Mutating a nanobody against a bacterial YcfA family protein

Target, a YcfA family protein: MFLAKYVTLSVTEIPPVQRSGSMKVREVINRLETDGWYLARTKGSHRQFKHPDKTGTVTVSGKPNVDVPIGTLKNIWRQAQLEEE

Starting nanobody, numbered sequentially along the chain: QVQLVESGGGLVQAGGSLRLSCAASGSLSNLIYMGWYRQAPGKQRELVAVIFSDGKTVYADSVEGRSTISSDNAKNTVYLQLSSLKPEDTAVYYCNANLPSPVLPGDTDKYWGQGTQVTVSS

Modelled complex:
Amino acid sequence: MFLAKYVTLSVTEIPPVQRSGSMKVREVINRLETDGWYLARTKGSHRQFKHPDKTGTVTVSGKPNVDVPIGTLKNIWRQAQLEEE
Amino acid sequence: QVQLVESGGGLVQAGGSLRLSCAASGSLSNLIYMGWYRQAPGKQRELVAVIFSDGKTVYADSVEGRSTISSDNAKNTVYLQLSSLKPEDTAVYYCNANLPSPVLPGDTDKYWGQGTQVTVSS
Repeated sequence: MFLAKYVTLSVTEIPPVQRSGSMKVREVINRLETDGWYLARTKGSHRQFKHPDKTGTVTVSGKPNVDVPIGTLKNIWRQAQLEEE
Repeated sequence: QVQLVESGGGLVQAGGSLRLSCAASGSLSNLIYMGWYRQAPGKQRELVAVIFSDGKTVYADSVEGRSTISSDNAKNTVYLQLSSLKPEDTAVYYCNANLPSPVLPGDTDKYWGQGTQVTVSS
């Protein structure tokens, strides 16, 4: 039954967003870019992302190898419309 | 790895045109997006234009109608054509490329050139 198998695989084709505080800045940026967010503006470690098909901006700050605090991470996912509960 | 080298910058009169080139050493075949950015002293580095792997383009409002981003796959090069140049376009222009990591699923590799100066005189 190929259709049932593909339906199951479709649920897992998009990596789930991280809900823990153990994601690095780099990993957060990579997840945004996989969804189609592109870098629109940067100064130092402050980065604003935009999406061609979504409204608003997403801001990600910090050095690439620094952990993102959980509260900040949840706000990023909300802004990016990638929140899973 | 990909290395990016910008060229085509220089001094140009207001109302003039320039074509910036970004030559890549390495394959861009899995490109997520590539972009041109600019930064004037004391300001944020900001988008000028983006081209996605499917050919979709996005332009900053400040250059829309005066710029074209394009690619030449045979030369492994991305171009930014700027026309009707204004003194406000004076900045260092940077090329950026974003590709998926071949080793880490969901990860991306990011590359920046060293920049090319554009100076627009009135």

All structures and binding effects here are model predictions, and experiments might show otherwise.

The first step changes the nanobody's tyrosine 33 to phenylalanine and aspartate 107 to asparagine. Tyr33 hydrogen-bonds to the target's Glu33 and Leu39 backbone and lies against its Tyr38, while Asp107 pairs with target Arg26 and hydrogen-bonds to Asn30. Incorporating both is predicted to leave affinity about the same, so the starting design remains the reference, the best so far. The pose shifts, with Phe33 against target Trp37 and Tyr38 and Asn107 against Asn30. New contacts with target Thr34 may offset the lost polar bonds.

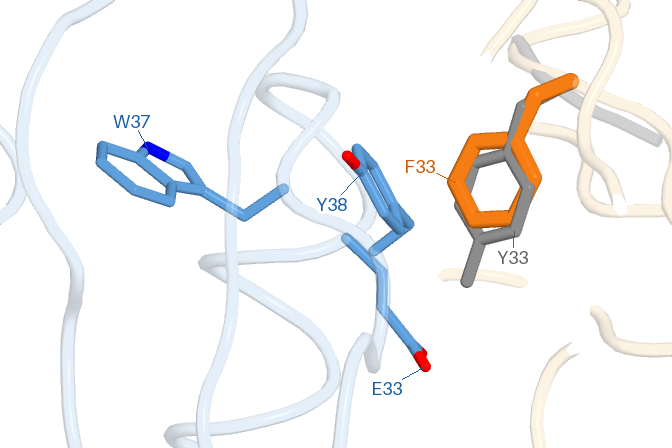
Tyrosine 33 to phenylalanine near target Glu33, Trp37 and Tyr38, with the old binder overlaid on the new pose, the old side chain gray, the new orange and target residues blue. The close-ups each come from a single predicted structure, whose polar contacts are dashed; a bond that most other predictions lack is treated as absent in the text.

Next is phenylalanine 52 to alanine, in CDR2, where the ring rests on target Tyr38 and Pro52. The computed result is a large loss relative to the reference. No reliable pose emerges, probably because a methyl group cannot cover this nonpolar patch.

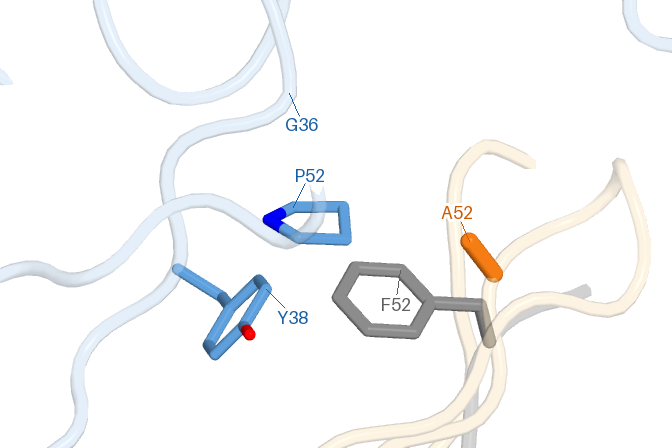
Phenylalanine 52 to alanine, with target Gly36, Tyr38 and Pro52.

The nearby CDR2 mutation valine 58 to aspartate replaces another residue touching target Tyr38. In this variant, the predicted interaction is weakened. Its placement is uncertain, but burying a carboxylate against an aromatic ring would likely be costly.

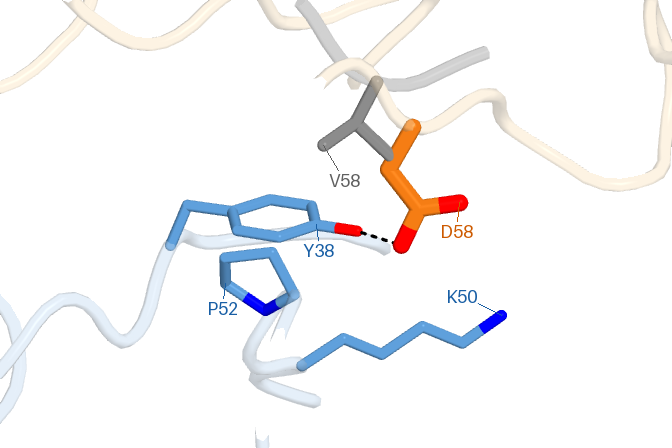
Valine 58 to aspartate, with target Tyr38, Lys50 and Pro52.

Consider tyrosine 33 to lysine together with lysine 110 to arginine. Tyr33 contacts target Glu33, Tyr38 and Leu39, and Lys110, in CDR3, hydrogen-bonds to target Asn30 and forms a salt bridge with Glu33. Relative to the reference, modelled affinity is lowered. The model cannot settle on a pose, and the two mutations' effects cannot be separated.

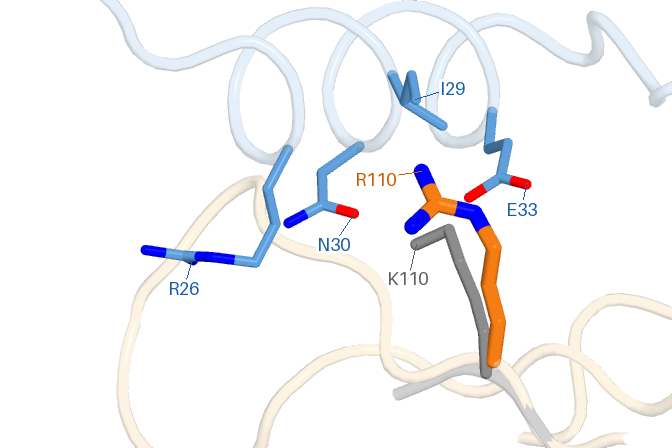
Lysine 110 to arginine, overlaid on the earlier pose, with target Arg26, Asn30 and Glu33.

Tyrosine 33 to arginine alters the same CDR1 position alone, beside target Glu33 and Tyr38. Incorporating it is predicted to reduce affinity. Again there is no trustworthy pose. Despite the neighboring glutamate, the site may be too enclosed for a long, charged side chain.

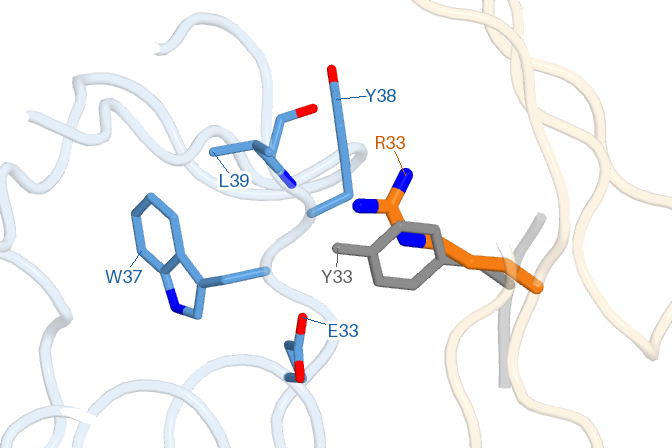
Tyrosine 33 to arginine, overlaid on the earlier pose, with target Glu33, Trp37, Tyr38 and Leu39.

The next step is asparagine 98 to alanine, at a CDR3 residue that only grazes target Glu33. Computed binding falls far below the reference. The complex becomes uncertain, which so faint a contact does not explain; the side chain may fill space or support the loop.

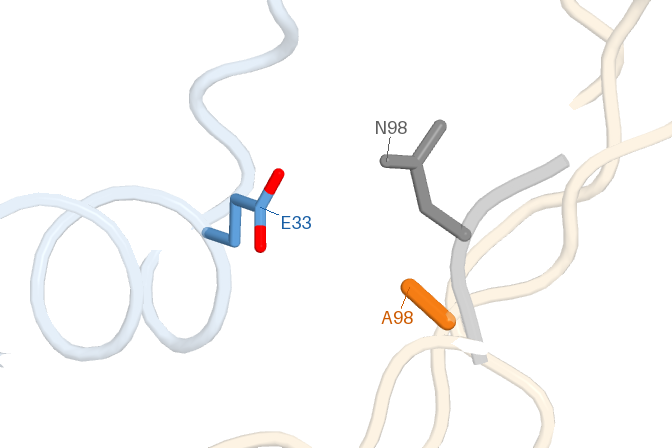
Asparagine 98 to alanine, with target Glu33.

Asparagine 98 to valine replaces that same light touch on target Glu33. In this variant, the predicted interaction is strengthened, and it becomes the reference. The pose shifts so that Val98 and Lys110 both press against the glutamate, while the nanobody's Tyr33 lets go of it. A branched, nonpolar side chain probably fits well against the glutamate's methylene groups.

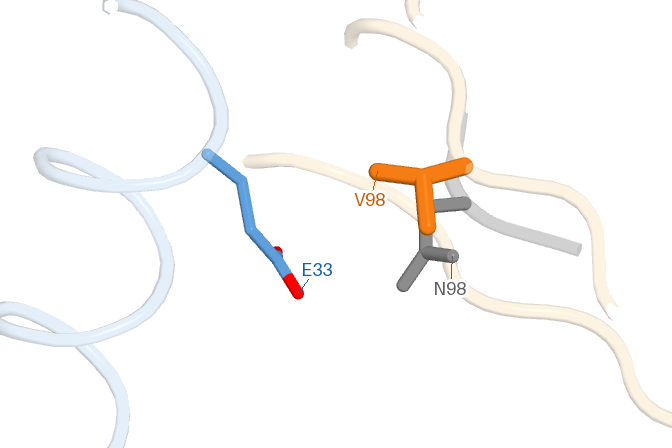
Asparagine 98 to valine, with target Glu33.

Now consider lysine 56 to asparagine, in CDR2, where the lysine lies along target Pro52 and forms a salt bridge with Asp53. Modelled affinity is lowered. In a shifted pose, Asn56 merely brushes the proline and apparently lacks the reach and charge to hold the aspartate.

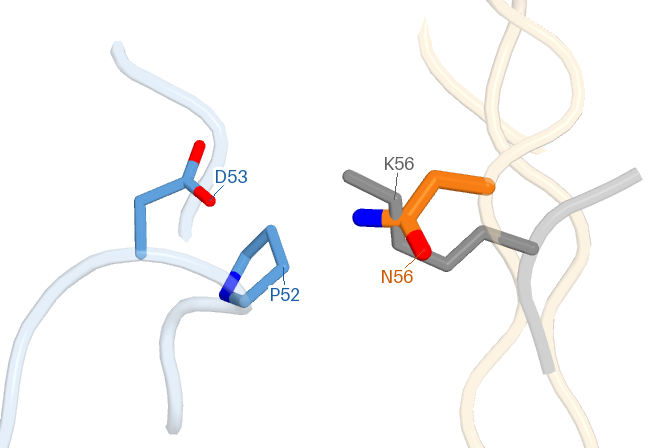
Lysine 56 to asparagine, with target Pro52 and Asp53.

Proline 100 to arginine changes a CDR3 residue with no consistent target contact. Incorporating it is predicted to boost affinity, giving a new reference that also keeps Val98. Arg100 only skims target Thr34, while the nanobody's Ile32 settles against that threonine and Asp107 eases away from target Asn30. These small changes hardly explain the gain, though removing proline may let the loop adjust.

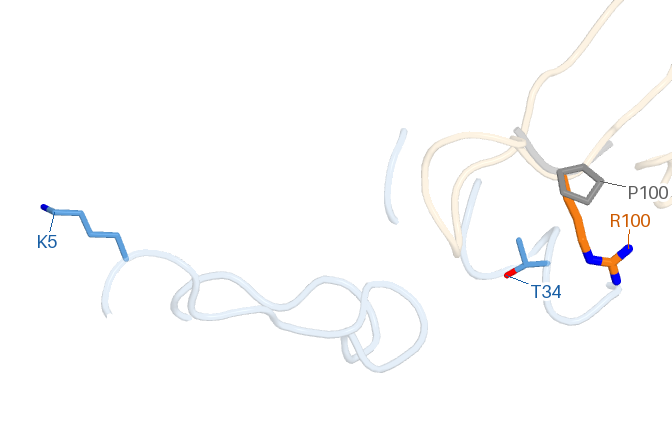
Proline 100 to arginine, with target Lys5 and Thr34.

With tyrosine 33 to methionine, the residue replaced now touches target Tyr38 and hydrogen-bonds to the Leu39 backbone. The computed result is parity, so the reference stays. Met33 lies against target Glu33 and Tyr38, perhaps compensating for the lost hydroxyl and for backbone bonds lost between the framework and target Ala40 and Thr42.

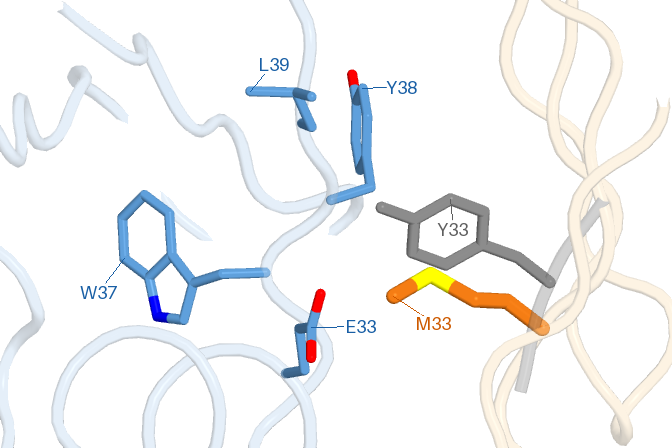
Tyrosine 33 to methionine, with target Glu33, Trp37, Tyr38 and Leu39.

Tyrosine 33 to histidine puts a smaller ring at those same Tyr38 and Leu39 contacts. Here the predicted interaction is preserved, and the reference is unchanged. The pose shifts and Ile32 leaves target Thr34, but His33 still meets Tyr38. Covering that ring with an uncharged side chain seems to matter more than the hydrogen bond.

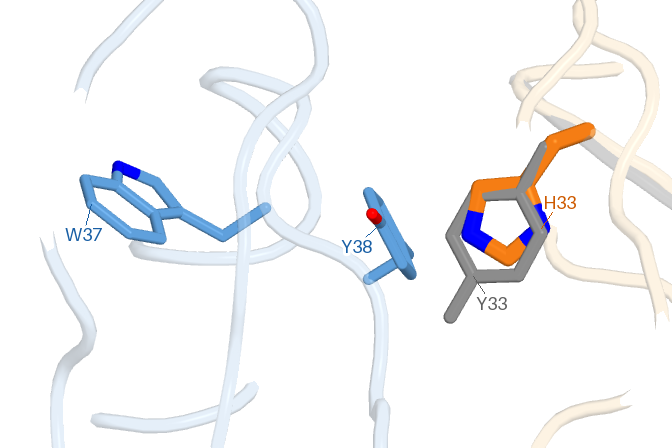
Tyrosine 33 to histidine, with the old binder overlaid on the new pose, beside target Trp37 and Tyr38.

Consider valine 58 to isoleucine, which enlarges a side chain resting on target Tyr38. Modelled affinity is neither raised nor lowered, so valine stays. With a shift in pose, Ile58 also reaches target Pro52, but either nonpolar residue seems sufficient.

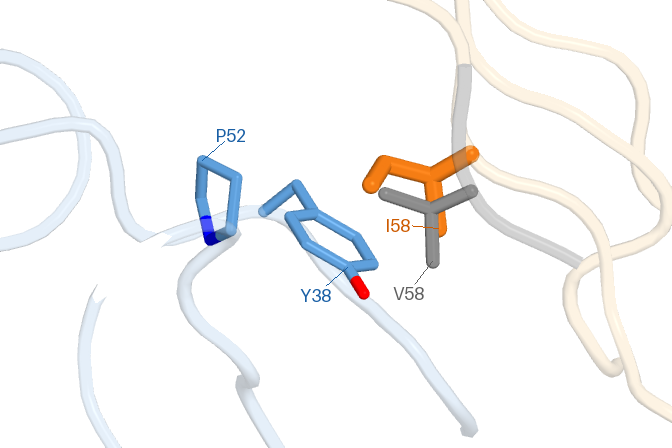
Valine 58 to isoleucine, with target Tyr38 and Pro52.

The next step combines valine 98 to isoleucine with glycine 106 to tyrosine. Val98 sits against target Glu33, and Gly106 lightly touches the target helix at Asn30, Arg31 and Thr34. Incorporating the pair is predicted to boost affinity, and both enter the reference. Ile98 stays on the glutamate, Tyr106 lies against Arg31, and Lys56 nestles against target Asp53, while contacts from Ile32 to target Thr34, Tyr33 to the Leu39 backbone and Arg45 to Thr42 are lost. Added packing could explain the gain, but neither mutation can claim it alone.

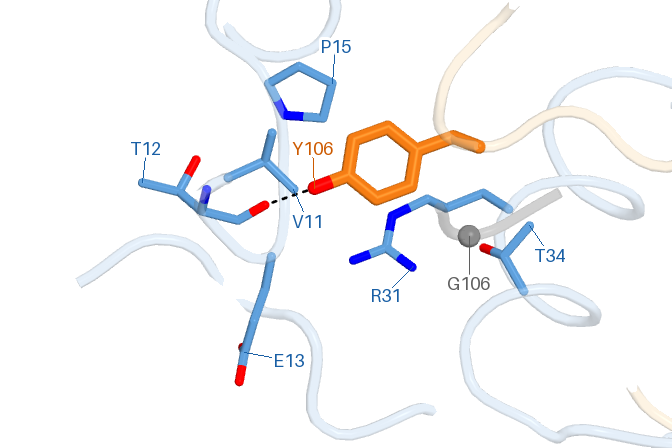
Glycine 106 to tyrosine, with target Pro15, Arg31 and Thr34.

Tyrosine 106 to phenylalanine removes the hydroxyl from the ring lying on target Arg31. Computed binding is level with the reference, which keeps tyrosine. Phe106 makes the same contact, suggesting that the hydroxyl adds little.

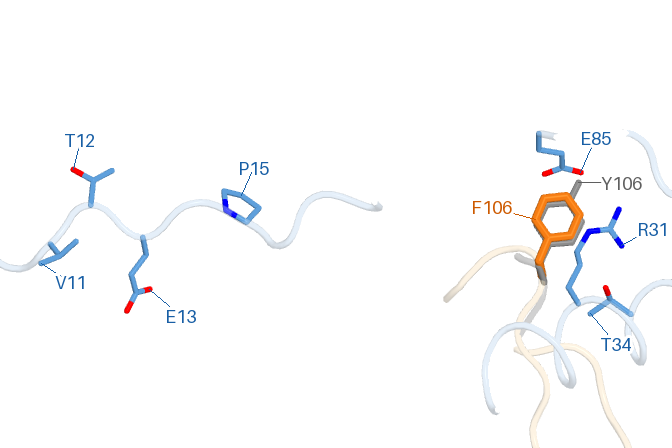
Tyrosine 106 to phenylalanine, with target Pro15, Arg31 and Thr34.

Isoleucine 98 to histidine places a polar ring where the aliphatic side chain meets target Glu33. In this variant, the predicted interaction is weakened. His98 keeps the contact and even adds a hydrogen bond to the glutamate, so the contacts alone do not explain the loss. The ring may fit less well or cost more to bury.

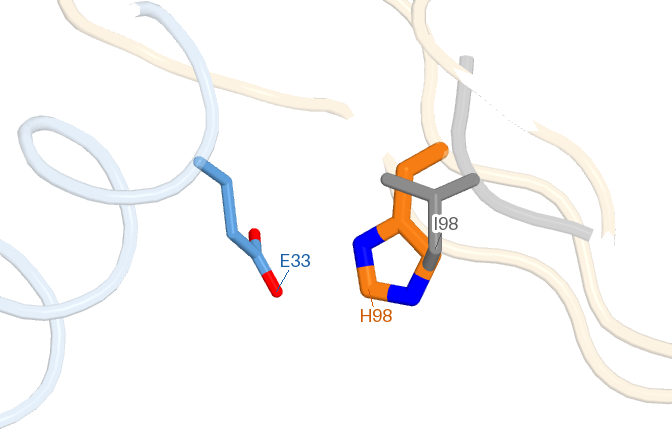
Isoleucine 98 to histidine, with target Glu33.

Consider tyrosine 106 to serine, which takes the whole ring away from target Arg31. Modelled affinity is essentially unchanged, and the reference stands. Ser106 only brushes target Asn30, Arg31 and Thr34, so the ring appears dispensable. That hints that Ile98 drove the paired gain, although it is never tested alongside Gly106.

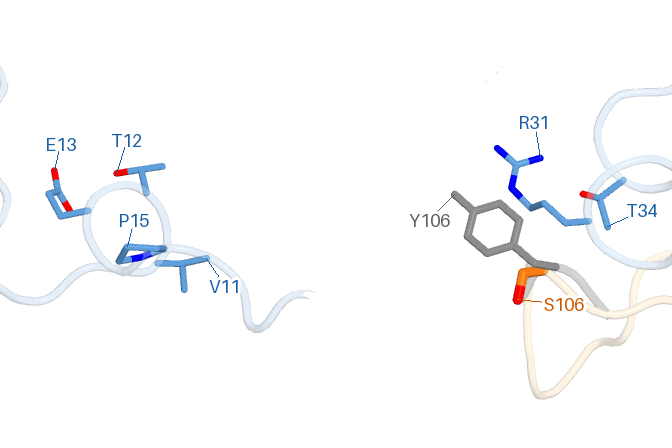
Tyrosine 106 to serine, with target Pro15, Arg31 and Thr34.

Phenylalanine 52 to aspartate comes together with lysine 56 to tryptophan. Phe52 covers target Gly36, Tyr38 and Pro52, and Lys56 pairs with target Asp53. Incorporating both is predicted to reduce affinity sharply. No dependable pose results. Losing the nonpolar cover and the salt bridge could each contribute, in keeping with the single mutations at these positions.

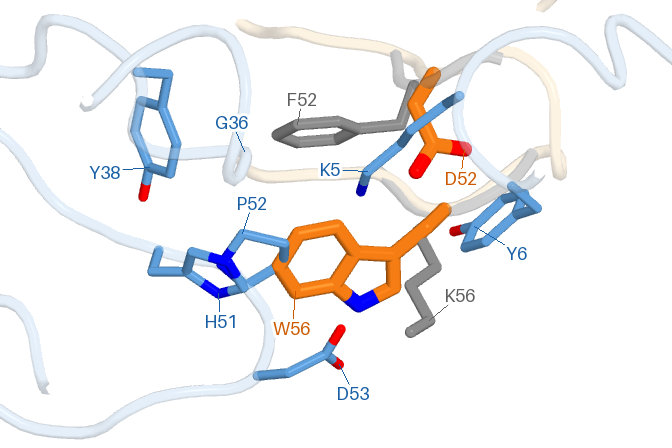
Lysine 56 to tryptophan and phenylalanine 52 to aspartate, overlaid on the earlier pose, with target Tyr38, Pro52 and Asp53.

The best design carries asparagine 98 to isoleucine, proline 100 to arginine and glycine 106 to tyrosine. It has a confidently modelled interface and is predicted to bind far better than the start.

Its sequence is: QVQLVESGGGLVQAGGSLRLSCAASGSLSNLIYMGWYRQAPGKQRELVAVIFSDGKTVYADSVEGRSTISSDNAKNTVYLQLSSLKPEDTAVYYCNAILRSPVLPYDTDKYWGQGTQVTVSS

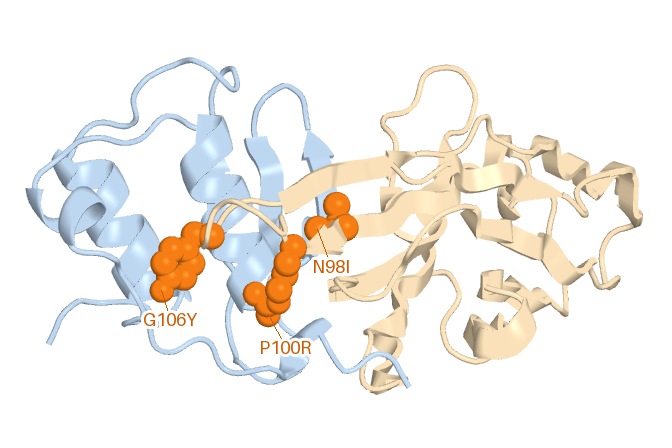
The final complex, with the target pale blue, the nanobody pale orange and the mutated side chains as orange spheres.

The predictions favor a nanobody that surrounds target Tyr38 with uncharged, largely nonpolar side chains, here Tyr33, Leu47, Val50, Phe52 and Val58. Position 52 does well with its aromatic ring, 58 accepts valine or isoleucine, and 33 tolerates methionine, histidine and probably phenylalanine. Lys56 supplies a long, positive partner for target Asp53.

Along the target helix, the predictions favor a branched aliphatic residue at nanobody position 98 against Glu33, and arginine over proline at 100, which in the best design hydrogen-bonds to the target's Thr34 backbone. Position 106 is permissive. Asp107, Thr108 and Lys110 make polar contacts with target Asn30, the latter two also with Glu33, and framework Tyr37 bonds to the target's Leu39 backbone, though none of these is tested alone. The models disfavor charge at nanobody positions 33 and 58, loss of the ring at 52, asparagine at 56, and alanine or histidine at 98.